# Redesigning a nanobody against a bacterial N-acetyltransferase

The target, an N-acetyltransferase from an Acholeplasmataceae bacterium: MIKIQHQMISYELDEKVVGFITFPLIKDGVVNINQTFTHTSHRGKGIAKELMDALYIHLKENNLKAVLNCSYAVKYFERYEEKKDVLA

The starting nanobody, numbered sequentially along the chain: EVQLLESGGGLVQPGGSLRLSCAASGRIFRIYYMAWFRQAPGKERELVSEINEDGSSRYADSVKGRFTISRDNSKNTLYLQMNSLKPEDTAVYYCNAKIWTDGLLWNYWGQGTLVTVSS

The predicted pose of the binder on its target:
């Protein structure tokens, strides 16, 4: 289950958080996507992509822009160029 | 093992103040996220306030300007200063945290502390 909380989006299985992304606000309307994590037991199952897809929708719905400071986020937006509309 | 323990609840008159505490104990490597939730009788649990590791915080509209969330990372303790209390603030208040321990990140909940606001 994906949960979006203050500046953090997580993939939770019961009480275990198996993946997450942090996106602290750096100025009005702009977040910094600065950390992604996927537990080694759950890598290769698309969890990081599911989190980024959900984060993208969240940014669009809340009129937020993002800067990128983690390698997975950079690669994600390089692969899905149509989603660069949320990049600051 | 990690535990969250709330304290500071009680009976208070409308307009009064209370300060809640939530102490995290056990083998704690890092606390990414902490929050206060509350549940009034017959209602669903609702988010009151949340705070991330760097102190950035967010509040439910119903408590903005009256409640202040804070955390002391050296004591692994979360606080909620509640001012200008109203009868509709009556609820059991729960501490929630995402805590890294034993190589994993876990959700924890406390058992709650009762706040009653009545004239």
């Amino acid at each position: 289950m994906i949960k979006i909380q203050h500046q953090m989006i997580s993939y939770e299985l019961d009480e275990k958080v198996v993946g997450f992304i942090t996106f602290p606000l750096i100025k009005d309307g702009v977040v910094n996507i600065n950390q992604t994590f996927t537990h080694t037991s759950h890598r290769g199952k698309g969890i990081a992509k599911e989190l980024m897809d959900a984060l993208y929708i969240h940014l669009k719905e809340n009129n937020l822009k993002a800067v990128l400071n983690c390698s997975y986020a950079v690669k994600y937006f390089e692969r899905y160029e149509e989603k660069k509309d949320v990049l600051a | 093992e990690v535990q969250l323990l709330e304290s500071g609840g009680g009976l208070v008159q409308p307009g009064g103040s209370l300060r809640l505490s939530c102490a995290a104990s056990g083998r704690i490597f890092r606390i990414y996220y902490m929050a206060w939730f509350r549940q009034a009788p017959g209602k669903e649990r609702e988010l009151v306030s949340e705070i991330n590791e760097d102190g950035s915080s967010r509040y439910a509209d119903s408590v903005k300007g009256r409640f202040t969330i804070s955390r002391d990372n050296s004591k692994n303790t979360l606080y909620l200063q509640m001012n200008s209390l109203k009868p509709e603030d009556t609820a059991v208040y729960y501490c929630n945290a995402k805590i890294w321990t034993d190589g994993l990140l876990w959700n924890y909940w406390g058992q709650g502390t009762l706040v009653t606001v009545s004239s």

All structures and binding outcomes here are computational predictions, and none has been measured.

## 1. L104M

The nanobody's L104, in CDR3, rests against the target's K16 and H39. Does predicted binding rise after L104M?

Yes, it rises. Methionine touches the same two residues, so the contacts alone don't explain the gain, though its flexible chain may settle between them more comfortably. This mutant becomes the best design so far.

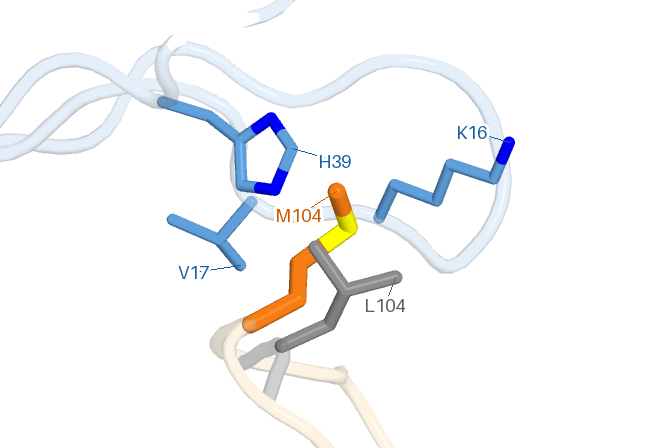
L104M near K16, V17 and H39, with the old side chain in gray, the new one in orange and the target's residues in blue. Here and below, any dashes link polar atoms that lie close in one sampled model; the text counts only contacts that most of the models share.

## 2. Y32P

In CDR1, Y32 lies against the target's M8 and F20. Might the Y32P mutant be expected to bind more poorly?

Yes, poorer binding is expected, and the nanobody has no reliable pose. Proline probably cannot cover these hydrophobic residues as an aromatic ring does, and it may also bend the loop. Y32 stays.

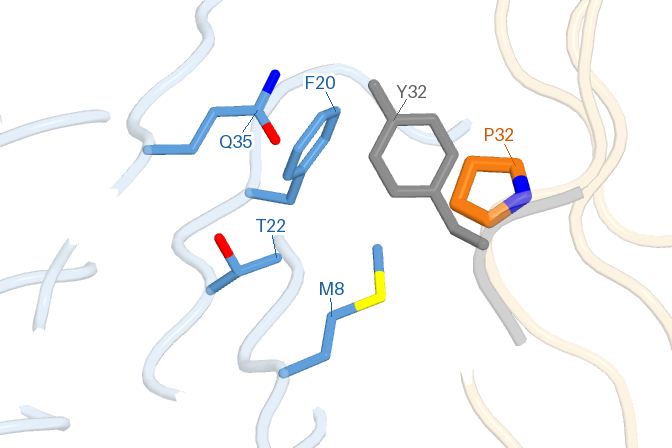
Y32P with the target's M8, F20, T22 and Q35.

## 3. R30M/L105S

R30, in CDR1, only grazes the target's Q35. L105, in CDR3, nestles against the target's V17 and F20 and makes a backbone hydrogen bond with V17. Would R30M/L105S be a step backward?

Yes, predicted binding worsens sharply, and the docking becomes uncertain. Small, polar serine seems a poor partner for a greasy patch, but the lost charge at position 30 could matter too. Neither change is kept.

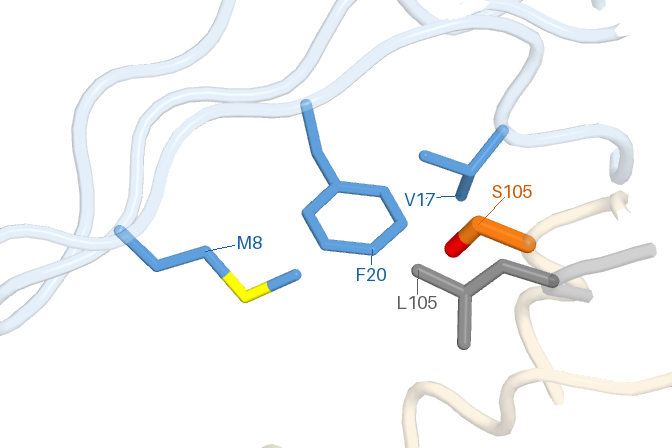
L105S, laid onto the earlier design's pose, with the target's M8, V17 and F20.

## 4. R58N

R58, in CDR2, leans on the target's loop residue H6 and hydrogen-bonds to it. Should R58N be avoided?

Yes, modelled binding drops. N58 only brushes H6. Asparagine can form hydrogen bonds, but it is probably too short to make good contact from here, so R58 remains.

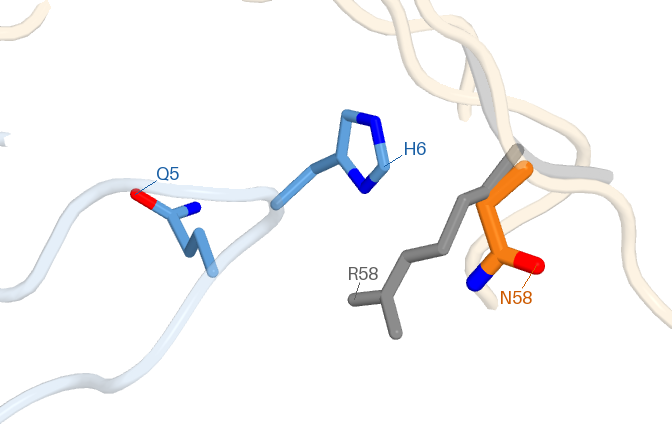
R58N beside the target's Q5 and H6.

## 5. S57Q/R58L

The nanobody's S57 hardly reaches the target's H6, the residue that R58 holds. How would you characterise predicted binding after S57Q/R58L?

It is badly impaired, with no dependable pose. Leucine has neither arginine's reach nor its polar tip, which could weaken the hold on H6, although the larger residue at 57 may share the blame. The pair is dropped.

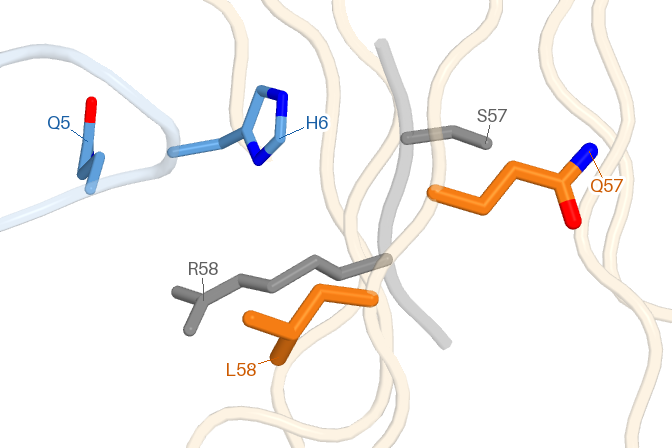
S57Q and R58L beside the target's Q5 and H6.

## 6. Y32R/N107D

The nanobody's Y32 covers the target's M8 and F20. N107, in CDR3, sits against the target's E15, and their backbones share a hydrogen bond. What does Y32R/N107D do to affinity?

Predicted affinity decreases steeply, and no clear binding pose emerges. One change puts a positive charge on a hydrophobic surface, and the other puts a negative charge near the target's acidic E12 and E15. Either could be costly, and both are discarded.

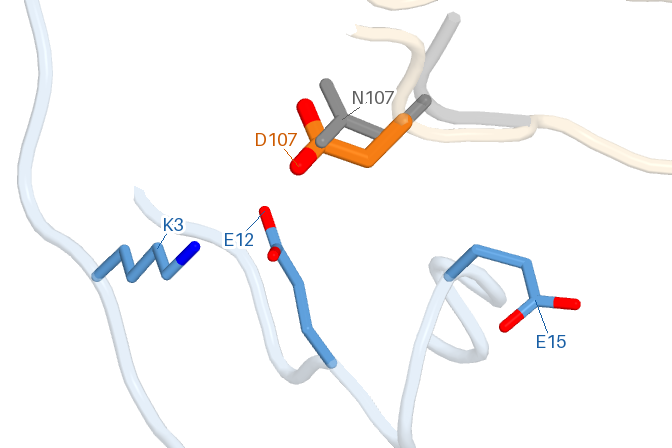
N107D with the target's K3, E12 and E15.

## 7. S57T/L105M

The nanobody's S57 is at the fringe of the target's H6, while L105 presses on the target's V17 and F20. Does computed binding rise after S57T/L105M?

No, it stays about flat. T57 remains at the fringe. M105 preserves leucine's contacts, including the backbone bond, and also reaches the target's M8. Elsewhere, the nanobody's Y32 picks up the target's T22 and Q35, and its S56 settles against H6.

Methionine seems an acceptable hydrophobic substitute, but the extra contacts bring no clear benefit. The best design so far is unchanged.

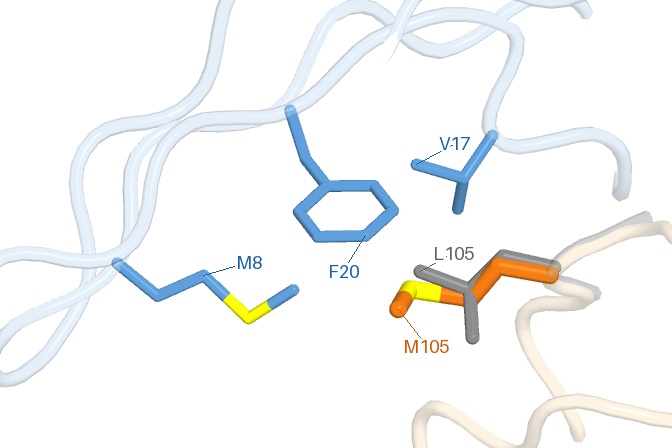
L105M against the target's M8, V17 and F20.

## 8. R30T

The nanobody's R30 makes only glancing contact with the target's Q35. Might R30T be expected to bind more poorly?

Yes, weaker binding is predicted. T30 has no lasting contact with the target, but losing so faint a touch explains little. A long, positively charged side chain may help through electrostatics or by supporting the loop's shape. The change is set aside.

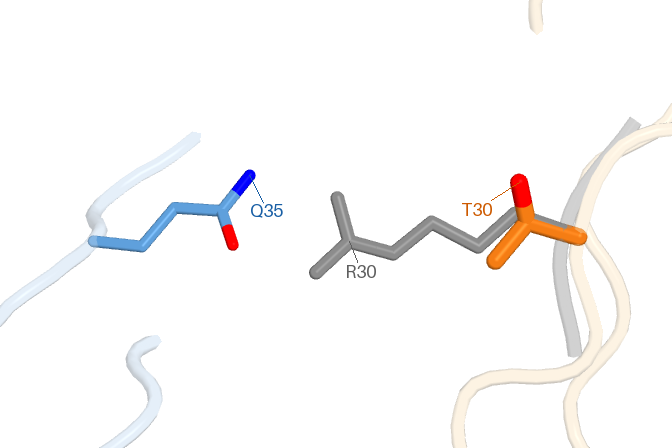
R30T near the target's Q35.

## 9. R58Y/M104L

The nanobody's R58 holds the target's H6, and M104 lies against the target's K16 and H39. Would R58Y/M104L, which restores the original leucine, be a step backward?

No, the prediction is more like standing still. Y58 keeps both the packing and the hydrogen bond with H6 and adds contact with the target's Q7, while L104 retains only H39.

The neighbours rearrange too. The nanobody's Y33 shifts from the target's Q5 to M8, and its E50 engages Q7, while N52 and S56 lose hydrogen bonds to Q7 and H6, respectively. Tyrosine seems long enough to stand in for arginine, though a gain there could be masking a loss at 104. The best design so far keeps R58 and M104.

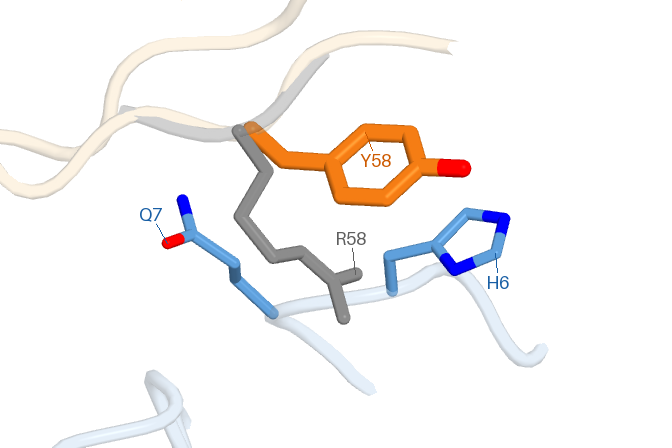
R58Y with the target's H6 and Q7, the old binder laid onto the new pose.

## 10. Y32T/N107H

The nanobody's Y32 meets the target's M8 and F20, and its N107 pairs with the backbone of the target's E15. Should Y32T/N107H be avoided?

Yes, expected binding drops a long way, and the pose is no longer trustworthy. Threonine offers much less hydrophobic surface than tyrosine, and a histidine ring may disturb the backbone pairing. Their effects can't be separated, and neither carries forward.

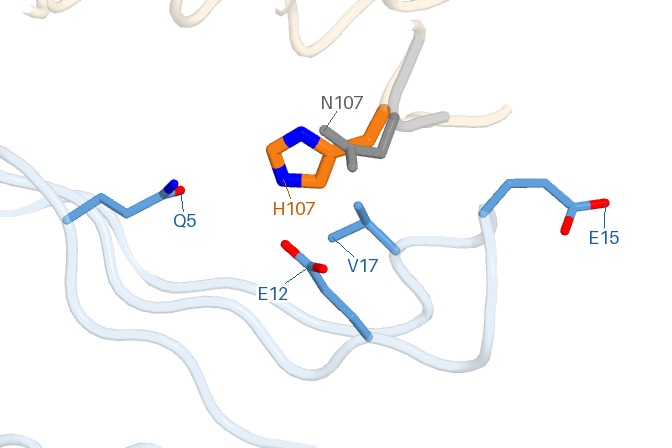
N107H, laid onto the earlier design's pose, with the target's Q5, E12, E15 and V17.

## 11. L105F

The nanobody's L105 fits against the target's V17 and F20 while bonding to the V17 backbone. What is the predicted binding outcome of L105F?

Binding is impaired in the model, which cannot place the nanobody with confidence. Hydrophobicity alone is apparently not enough. Leucine and methionine both fit, so phenylalanine's broad, rigid ring may crowd the site and strain the backbone bond. L105 stays.

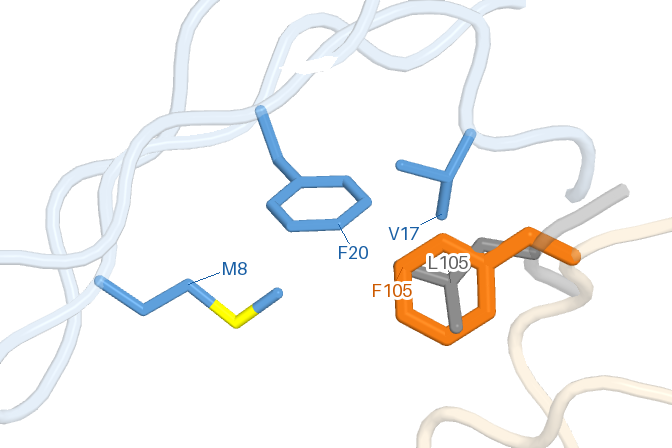
L105F against the target's M8, V17 and F20.

## 12. N52H/M104Y

N52, in CDR2, touches the target's H6 and hydrogen-bonds to its Q7. M104, in CDR3, contacts the target's K16 and H39. How does N52H/M104Y affect affinity?

Computed affinity decreases greatly, leaving no convincing pose. Both changes introduce rings: histidine might spoil the bond to Q7, and tyrosine might be too bulky beside K16 and H39. Either or both could be responsible, and the mutant is dropped.

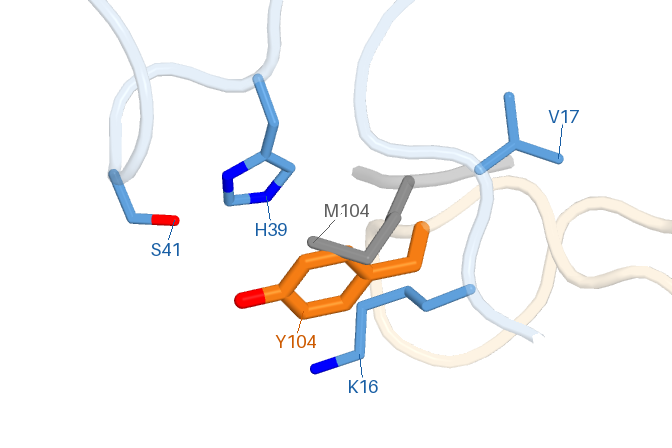
M104Y with the target's K16, V17, H39 and S41.

## 13. S57L/R58S

Of these two CDR2 residues, S57 skims the target's H6 and R58 engages it closely. Does modelled binding rise after S57L/R58S?

No, it falls heavily, and the binding mode is left in doubt. Serine continues the pattern of shorter residues faring poorly at 58, probably for lack of reach, though leucine at 57 may add to the cost. Neither change is adopted.

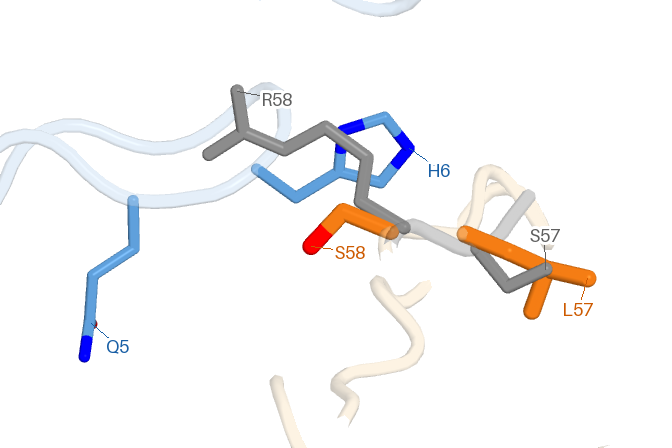
S57L and R58S, laid onto the earlier design's pose, with the target's Q5 and H6.

## 14. N107D

The nanobody's N107 lies against the target's E15, backbone bonded to backbone. Might N107D on its own be expected to bind more poorly?

Yes, poorer binding is expected, with an uncertain pose. Aspartate is nearly the same shape as asparagine, which points to repulsion from the target's E12 and E15. The loss is smaller than with Y32R/N107D, suggesting that Y32R did harm of its own. N107 stays.

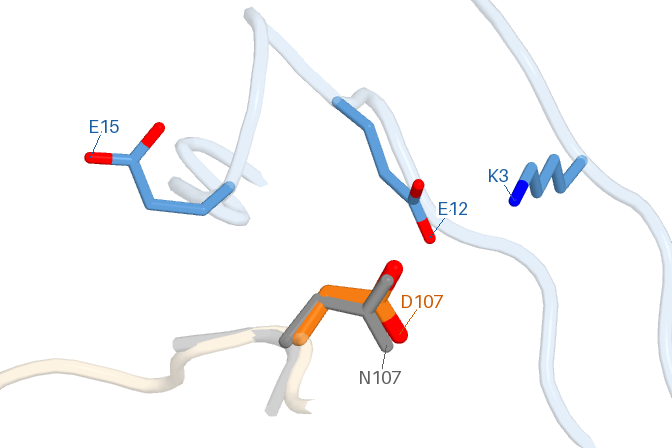
N107D beside the target's K3, E12 and E15.

## 15. D54Y/N96H

Neither D54, in CDR2, nor N96, at the base of CDR3, makes consistent contact with the target. Would D54Y/N96H be a step backward?

No, it is a predicted step forward. Y54 lays its ring against the target's P24 and hydrogen-bonds to the target's N34, while H96 just reaches the target's Q5. The nanobody's N107 also gains a hydrogen bond to the target's E12, though its K98 loses contact with V17.

Extending the interface onto unused surface is a plausible reason, but neither change was tried alone. Both go into the new best design so far.

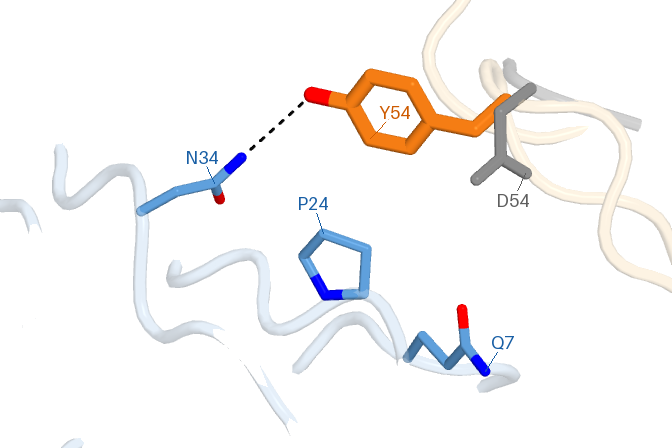
D54Y with the target's Q7, P24 and N34.

## 16. R30K/Y33I

In CDR1, R30 brushes the target's Q35, and Y33 rests on the target's Q5. Should R30K/Y33I be avoided?

No, it boosts predicted binding. K30 keeps the positive charge without steadily touching the target, while I33 contacts the target's Q5, H6 and M8. The nanobody's Y32, E50 and K98 gain packing against the target's T22, Q5 and V17, respectively. Its N52 slips off H6, and R58 keeps its packing there but loses the hydrogen bond.

Compact isoleucine may let the surfaces fit more closely, though the credit belongs to the pair. Both changes are kept.

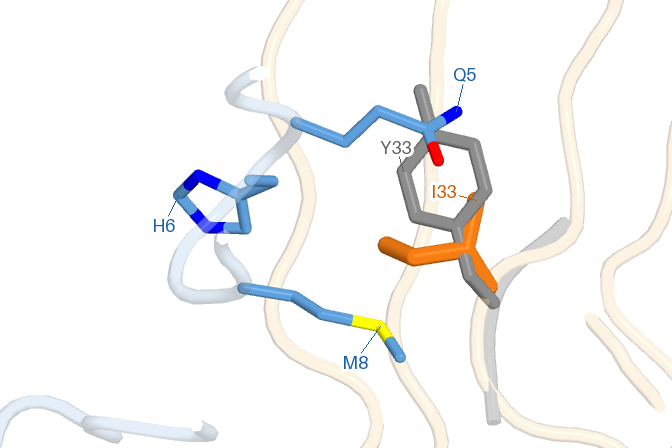
Y33I against the target's Q5, H6 and M8.

## What this target wants from a binder

The best design overall carries R30K/Y33I/D54Y/N96H/L104M. It has a confidently modelled interface and is predicted to bind far better than the starting nanobody.

Its sequence: EVQLLESGGGLVQPGGSLRLSCAASGRIFKIYIMAWFRQAPGKERELVSEINEYGSSRYADSVKGRFTISRDNSKNTLYLQMNSLKPEDTAVYYCHAKIWTDGMLWNYWGQGTLVTVSS

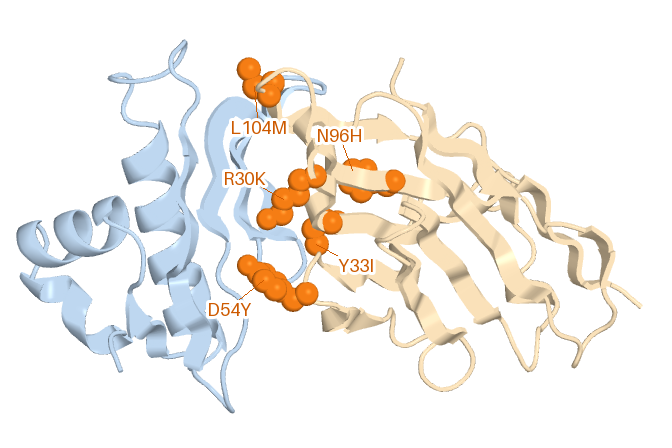
The final complex, with the target in pale blue, the nanobody in pale orange and the side chains that differ from the start as orange spheres.

The predictions favor well-fitted hydrophobic cover for the target's strand residues M8, V17, F20 and F37. The nanobody supplies this with aromatic Y32 and W100, compact I33, and leucine or perhaps methionine at 105. Beside the target's K16 and H39, methionine is preferred at 104.

They also favor polar partners around that patch. The nanobody's 105 and 107 bond to the backbones of the target's V17 and E15, with W106 packed between them against E15 and K16. K98 forms a salt bridge with the target's E12, neutral N107 hydrogen-bonds to it, and both K98 and H96 bond to the target's Q5. W100, W106 and K98 were never varied, so their roles are inferred from contacts alone.

In CDR2, E50, N52 and S56 hydrogen-bond to the target's H6–Q7 loop. The predictions favor a long residue at 58 to reach H6, arginine or possibly tyrosine, and Y54 extends the interface to the target's P24 and N34.

The clearest things to avoid, on these predictions, are proline at 32, asparagine at 58, phenylalanine at 105, a negative charge at 107, and threonine in place of the long, basic residue at 30.